The target is a DUF1569 domain-containing protein from Planctomycetota.

Target sequence: MVTRRALTFDTLGAAARDAEHLLAAGYDRAGSWDLAQCLDHLAAWLTYPVSGFPRMPLLLRPLFALVRATLGRGMLNKYLREGMPAGKPTMPQSVGQPGGDPAAALGRFKAAAERFEAHAGDYLPSPLFGPLTRDEALKVQLAHAAHHLSFLVPKR

Starting binder sequence: HELSDEEVDELADLIGRESAKKDRKFRFNEDDEEDRRFFDEFYEVVKELLRGLAALKKNPTKETAARALYYREKLGEMLLIMLDSGQ

In silico complex, binder last:
Amino acid sequence: MVTRRALTFDTLGAAARDAEHLLAAGYDRAGSWDLAQCLDHLAAWLTYPVSGFPRMPLLLRPLFALVRATLGRGMLNKYLREGMPAGKPTMPQSVGQPGGDPAAALGRFKAAAERFEAHAGDYLPSPLFGPLTRDEALKVQLAHAAHHLSFLVPKR
Amino acid sequence: HELSDEEVDELADLIGRESAKKDRKFRFNEDDEEDRRFFDEFYEVVKELLRGLAALKKNPTKETAARALYYREKLGEMLLIMLDSGQ
């Protein structure tokens, strides 16, 4: 059984280089996802603020609105400080296919990161955090990348 | 209008059970024990949050405020896991 890494990224390029290392060296999993799944999930979340978030299930929308209205700033600051919570996923909507090609997924992640950083306008509001500044949106993406890649431990 | 315990239970069941069961993008695997446990906890958190908010409104104290905050934070955590940070 392997233990998750402690990761922090200052740039999306650093996250991409970590994924390149995982691809080249191979890795063990502390979580359920392979590298391609992680990269496609991260690419999806980089794309949503630019192109649109998926619709939340109708009956869950009041819960998202409640959290967003009452906890948005505090929860954002907590997760940027302490990392995102771990748990078993129950909703596969943004997860890549298991057994996918990690080199192709890495290309999609890099392309999504480039589009995210090149985006000139405001980002669309987060379902849980609401509107974010460009700096906050980047920090969330970096924390998200660190969170998911931390479950993959490169072979020595 | 304050919600009764029965109305809280009915609302939480409707939100969690019907939404998760019918939305293919959020569909959980009923045969997976961990998925069932996660959604059972989710339903309880929604119920306790609604009760906590009602209690805080009726009798604002440090204790009712702390309880409502606890369940709001649990809900936010579970929603994030469902959307984005779960694995």

All structures and binding changes here come from computation, not experiment.

## Trial 1: Leu75

What does alanine in place of Leu75, in the starting binder's third helix, do?

Result: Predicted affinity falls. Leucine rests against the target's Leu63 and Val67, which alanine is probably too short to cover, though the variant cannot be placed reliably. The starting design remains the template for the next mutation.

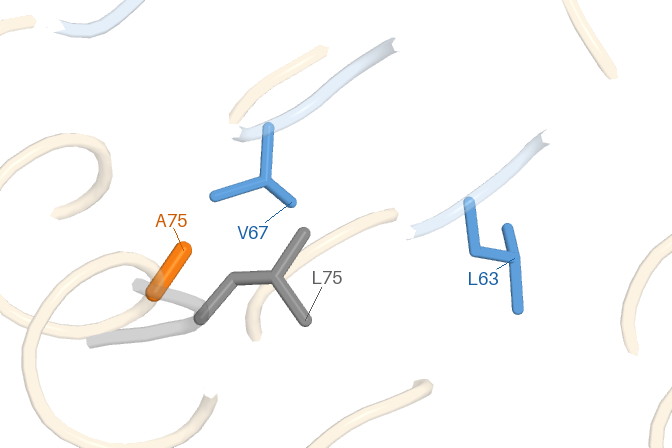
Alanine (orange) in place of Leu75 (gray), with target residues Leu63 and Val67 (blue). Here and below, any dashes link polar atoms that lie close in one sampled model; only those that persist from model to model count as bonds in the text.

## Trial 2: Arg72

How does leucine in place of Arg72, in the same helix, fare?

Result: The calculation favors it, and this variant becomes the template. Arginine touches only the target's Leu71, while leucine also reaches Leu66 and Thr70. A nonpolar side chain appears to suit this largely hydrophobic helix better than a charged one.

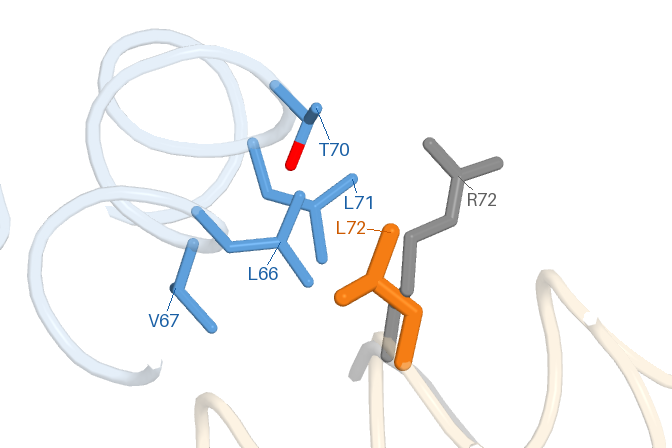
Leucine in place of Arg72, with target Leu66, Val67, Thr70 and Leu71.

## Trial 3: Glu18

What follows from tyrosine in place of Glu18, in the binder's first helix?

Result: Predicted affinity is about the same, so the template stays. Both side chains touch only the target's Leu59. The binder shifts, trading contacts elsewhere without a clear net benefit.

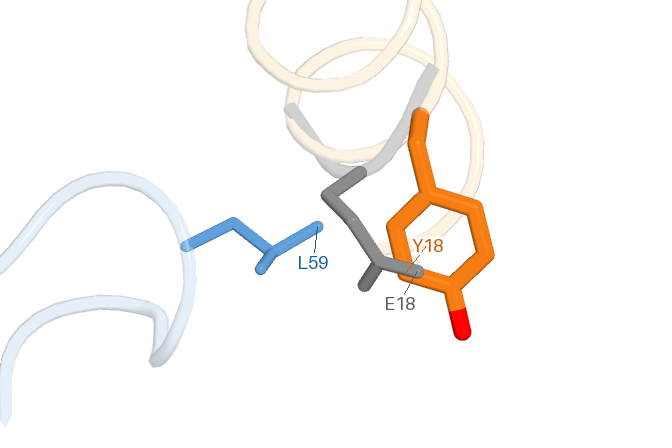
Tyrosine in place of Glu18, with target Leu59.

## Trial 4: Leu75, Leu80 and Ile81

What if the third helix carries tyrosine in place of Leu75, valine in place of Leu80 and lysine in place of Ile81?

Result: There is a large predicted loss. In the template, Leu75 meets target Leu63 and Val67, Leu80 meets target Met75, Met84 and Leu128, and Ile81 meets target Met84 and Pro85. Reshaping this nonpolar face and adding a charge may spoil its fit, but the variant's placement is uncertain and no single mutation can be blamed.

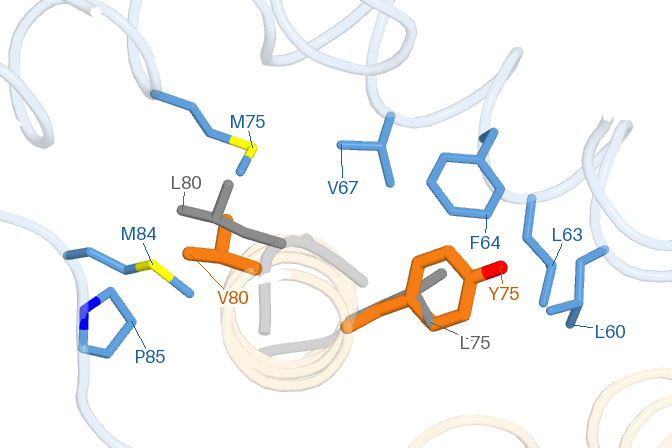
Tyrosine in place of Leu75 and valine in place of Leu80, overlaid on the template's pose, with target Leu63, Val67, Met75 and Met84.

## Trial 5: Leu75

How does the binder respond to histidine in place of Leu75?

Result: It is a far poorer predicted binder, with no dependable model of the complex. Together with the alanine result, this suggests that the target's Leu63 and Val67 prefer a sizeable aliphatic partner to a small group or a polar ring.

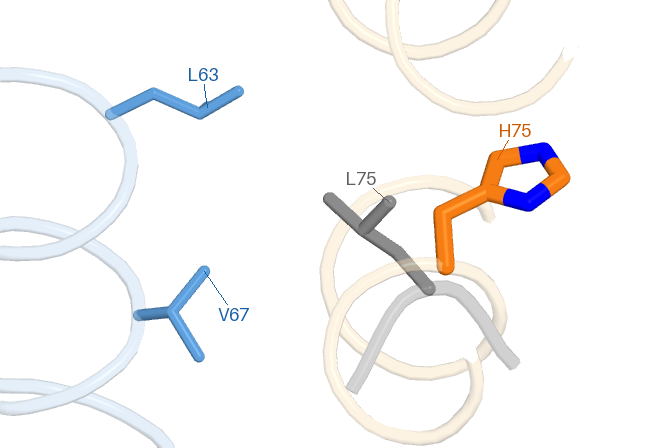
Histidine in place of Leu75, with target Leu63 and Val67.

## Trial 6: Asp23, Arg27 and Asp84

What comes of alanine in place of Asp23 and phenylalanine in place of Arg27 in the first helix, plus tyrosine in place of Asp84 in the third?

Result: Predicted affinity rises sharply, and all three mutations enter the template. Ala23 touches target Leu60, where aspartate has no consistent partner. Phe27 keeps the backbone hydrogen bond to target Thr90 and lies against Thr90 and Met91 instead of Gln93.

Tyr84 gives up aspartate's side-chain hydrogen bonds to target His41, His144 and His148, but its backbone bonds to those histidines, and it adds contacts with Trp45, Phe129 and Val140. Burying nonpolar surface instead of charges plausibly helps, although this trial cannot divide the credit.

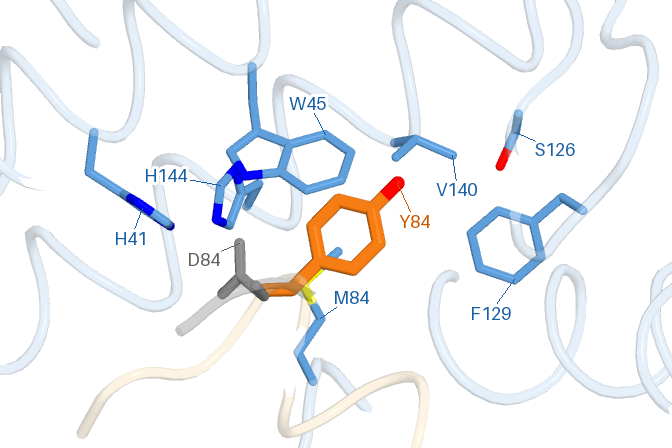
Tyrosine in place of Asp84, with target His41, Trp45, Phe129, Val140 and His144.

## Trial 7: Ser85

Does glycine in place of Ser85, at the end of the third helix, matter?

Result: Predicted binding hardly changes, and the template keeps serine. The hydrogen bond to the backbone of target Pro85 disappears, as does one to His148. Glycine still bonds to target His147 and adds a backbone bond to Gly87, which may compensate.

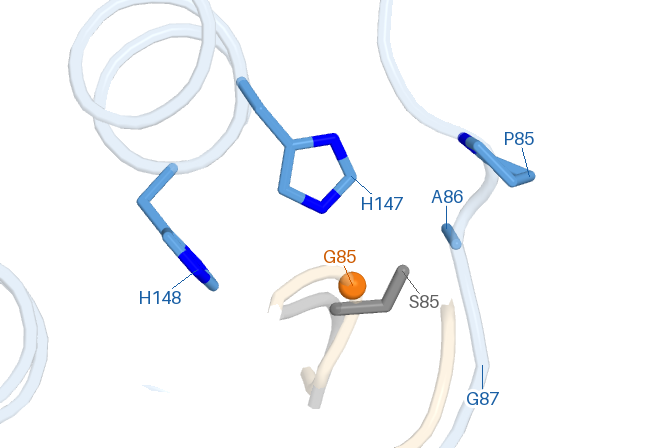
Glycine in place of Ser85, with target Pro85, Gly87, His147 and His148.

## Trial 8: Phe26, Tyr84 and Ser85

What happens with glutamate in place of Phe26 in the first helix, serine in place of Tyr84 and glycine in place of Ser85?

Result: The calculation strongly disfavors the set. Glutamate retains target Pro57 but loses Met56 and Met91. Ser84 preserves the backbone bonds to the histidines but loses target Met84, Phe129 and Val140. Since Gly85 alone is roughly neutral, removing the aromatic rings is the likelier cause.

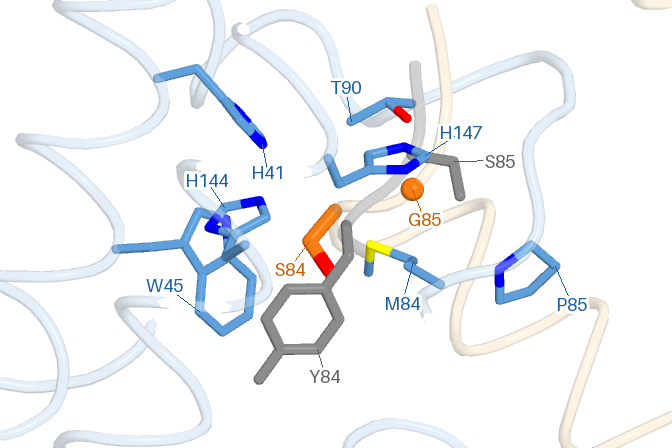
Serine in place of Tyr84 and glycine in place of Ser85, with target His41, Trp45, His144 and His147.

## Trial 9: Phe27

What is the effect of tyrosine in place of the binder's Phe27?

Result: It is predicted to weaken binding. The ring still meets target Thr90 and Met91 and adds Pro89, but the backbone hydrogen bond to Thr90 is gone. Accommodating the hydroxyl may pull the backbone out of line.

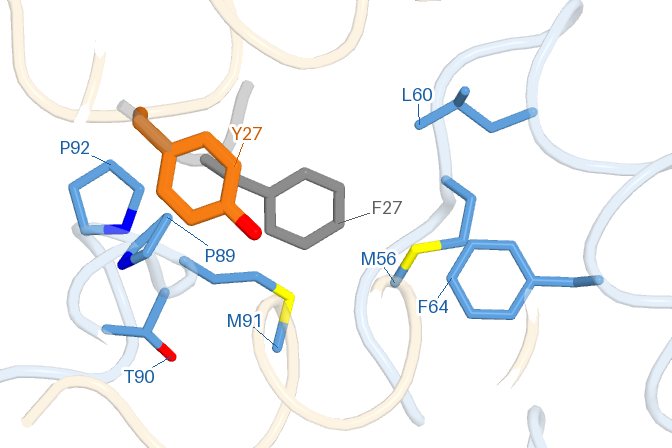
Tyrosine in place of Phe27, with target Pro89, Thr90 and Met91.

## Trial 10: Phe38

How does valine in place of Phe38, in the second helix, compare with the template?

Result: This is a poorer predicted binder. Valine keeps the contact with target Pro89 and adds Lys88, so its own contacts do not explain the outcome. The binder's neighboring Phe39 does lose its hold on Pro89.

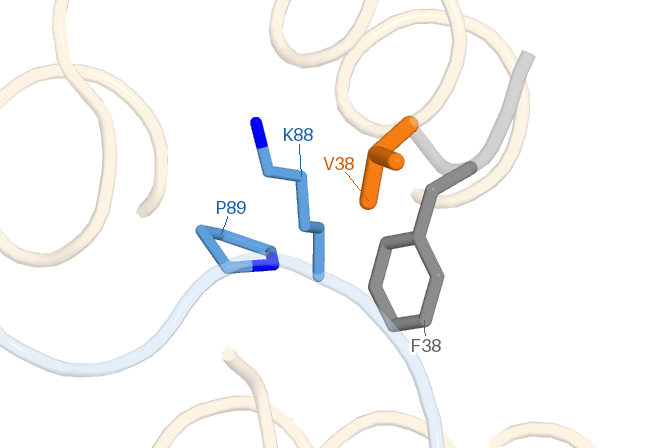
Valine in place of Phe38, with target Lys88 and Pro89.

## Trial 11: Leu83

What does tyrosine in place of Leu83, in the third helix, bring?

Result: It brings a predicted loss. Leucine nestles among target Trp45, Met56, Phe64, Met91 and Leu128. Tyrosine reaches Pro127 but gives up Met56, Leu128 and a backbone hydrogen bond to Trp45, suggesting that the ring fits this pocket less well.

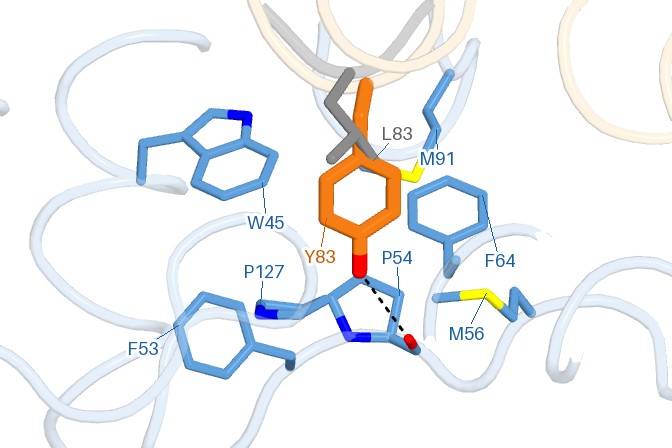
Tyrosine in place of Leu83, with target Trp45, Met56, Phe64, Met91 and Pro127.

## Trial 12: Phe26, Glu34 and Ser85

How do leucine in place of Phe26, tryptophan in place of Glu34 and glutamine in place of Ser85 act together?

Result: Predicted affinity falls steeply. Leu26 lacks the ring's contacts with target Met56, Pro57 and Met91. Gln85 loses serine's hydrogen bonds and only grazes target His147 and His148. Trp34, in the second helix, touches target Lys88 as glutamate does. The losses at binder positions 26 and 85 are plausible causes, though neither is isolated.

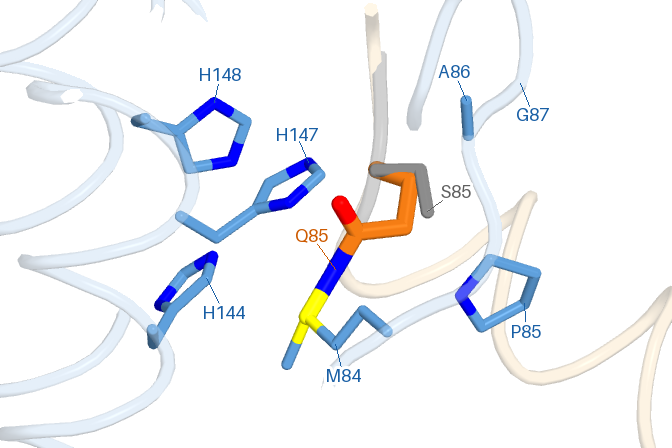
Glutamine in place of Ser85, with target Pro85, His147 and His148.

## Trial 13: Leu80, Met82 and Tyr84

What if the third helix has methionine in place of Leu80, leucine in place of Met82 and serine in place of Tyr84?

Result: The combination is disfavored by the calculation. Met80 loses target Met75, and Ser84 loses target Met84, Phe129 and Val140. Leu82 turns glancing contacts into packing on target Pro89 and a backbone bond to Met91, apparently too little to compensate.

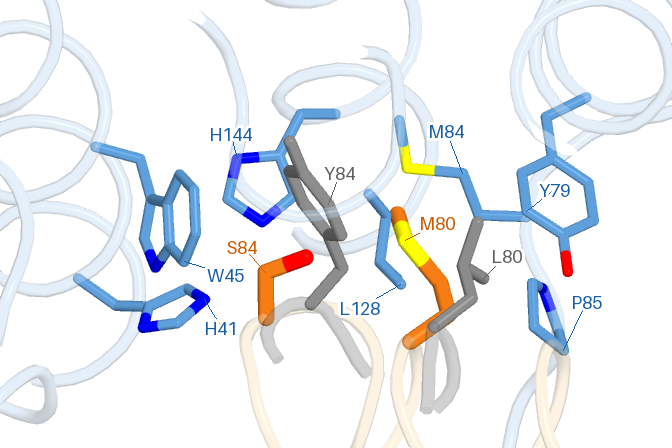
Serine in place of Tyr84 and methionine in place of Leu80, with target Trp45, Tyr79, Met84 and Leu128.

## Trial 14: Lys22, Leu83 and Gly86

Where do isoleucine in place of Lys22, tryptophan in place of Leu83 and histidine in place of Gly86 leave the binder?

Result: They are predicted to weaken binding greatly. Ile22, in the first helix, keeps target Leu59 and adds Pro57 and Leu60. Trp83, however, loses target Met91, Leu128 and the bond to Trp45. In the terminal loop, His86 forfeits glycine's backbone bonds to target Gly87 and Pro89. Crowding at either of these last two positions could be responsible.

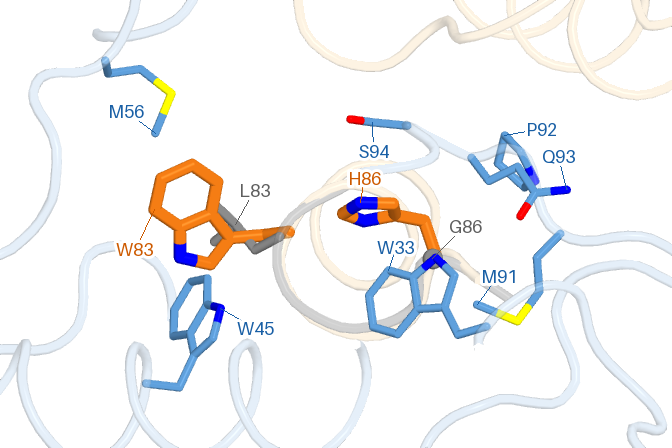
Tryptophan in place of Leu83 and histidine in place of Gly86, with target Trp33, Trp45, Met56 and Met91.

## Trial 15: Asn29, Glu34 and Leu83

What about valine in place of Asn29, in a binder loop, with threonine in place of Glu34 and phenylalanine in place of Leu83?

Result: Predicted affinity falls. Val29 gains a contact with target Pro92, Thr34 keeps target Lys88, and Phe83 exchanges target Leu128 for Pro127. Every ring tried at position 83 makes that exchange, hinting at a shape mismatch, though the other mutations may contribute.

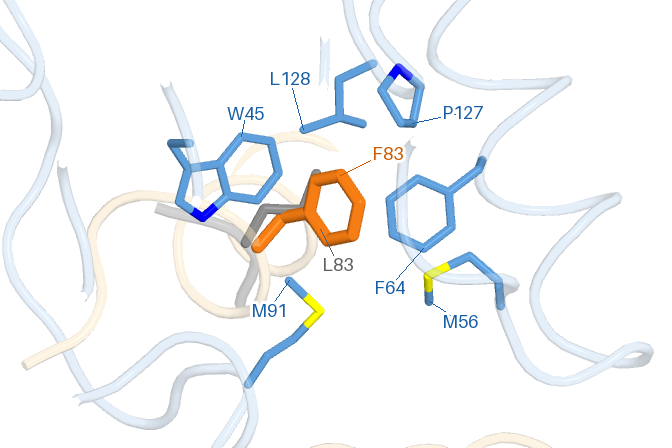
Phenylalanine in place of Leu83, with target Trp45, Phe64, Pro127 and Leu128.

## Trial 16: Glu18

How does tyrosine in place of Glu18 fare now that the template carries Ala23, Phe27 and Tyr84?

Result: The calculation again shows little difference, so glutamate stays. Tyrosine firms up a faint contact with target Leu59, which seems to matter little.

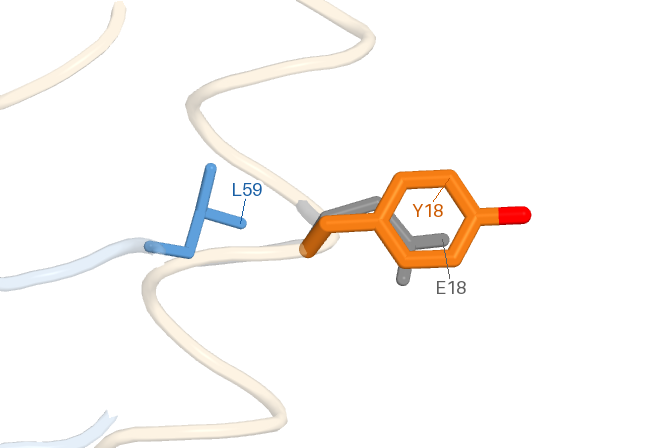
Tyrosine in place of Glu18, beside target Leu59.

## Trial 17: Phe38

What does arginine in place of the binder's Phe38 do?

Result: There is a predicted loss. Arginine contacts target Lys88 instead of Pro89, and binder Phe39 again loses Pro89. Considered alongside valine, this suggests that an aromatic ring best supports packing around that proline.

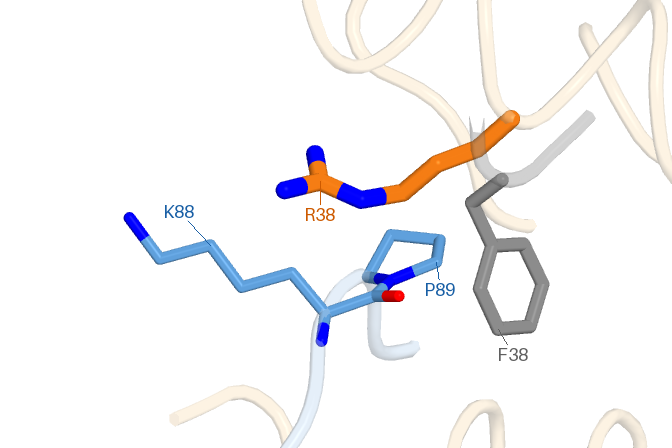
Arginine in place of Phe38, with target Lys88 and Pro89.

## What this target wants

The best design comes from trial 6. Carrying Ala23, Phe27, Leu72 and Tyr84, it is a far better predicted binder than the start.

Final sequence: HELSDEEVDELADLIGRESAKKARKFFFNEDDEEDRRFFDEFYEVVKELLRGLAALKKNPTKETAARALYYLEKLGEMLLIMLYSGQ

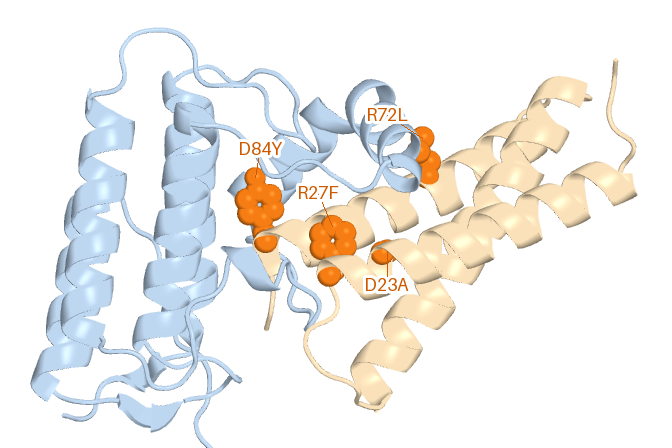
The final complex, with the target pale blue, the binder pale orange and side chains that differ from the start as orange spheres.

The predictions favor a largely hydrophobic interface centered on the binder's third helix. Leucines at 72 and 75 cover the target helix spanning Leu63 to Leu71, while leucine at 83 fits beside target Trp45 and Leu128. Tyrosine at 84 appears to add useful packing, though it is never varied alone. Small residues at 85 (serine or glycine) and 86 (glycine) seem to let the backbone hydrogen-bond to the target. Phenylalanines at 26, 27 and 38 extend the interface over the target's methionines and prolines, while position 18 accepts glutamate or tyrosine.

The calculations argue against alanine or a polar ring at 75, aromatics at 83, arginine at 72, tyrosine at 27 and removing the ring at 38. Combined mutations also suggest avoiding loss of the rings at 26 and 84, or added bulk at 85 and 86.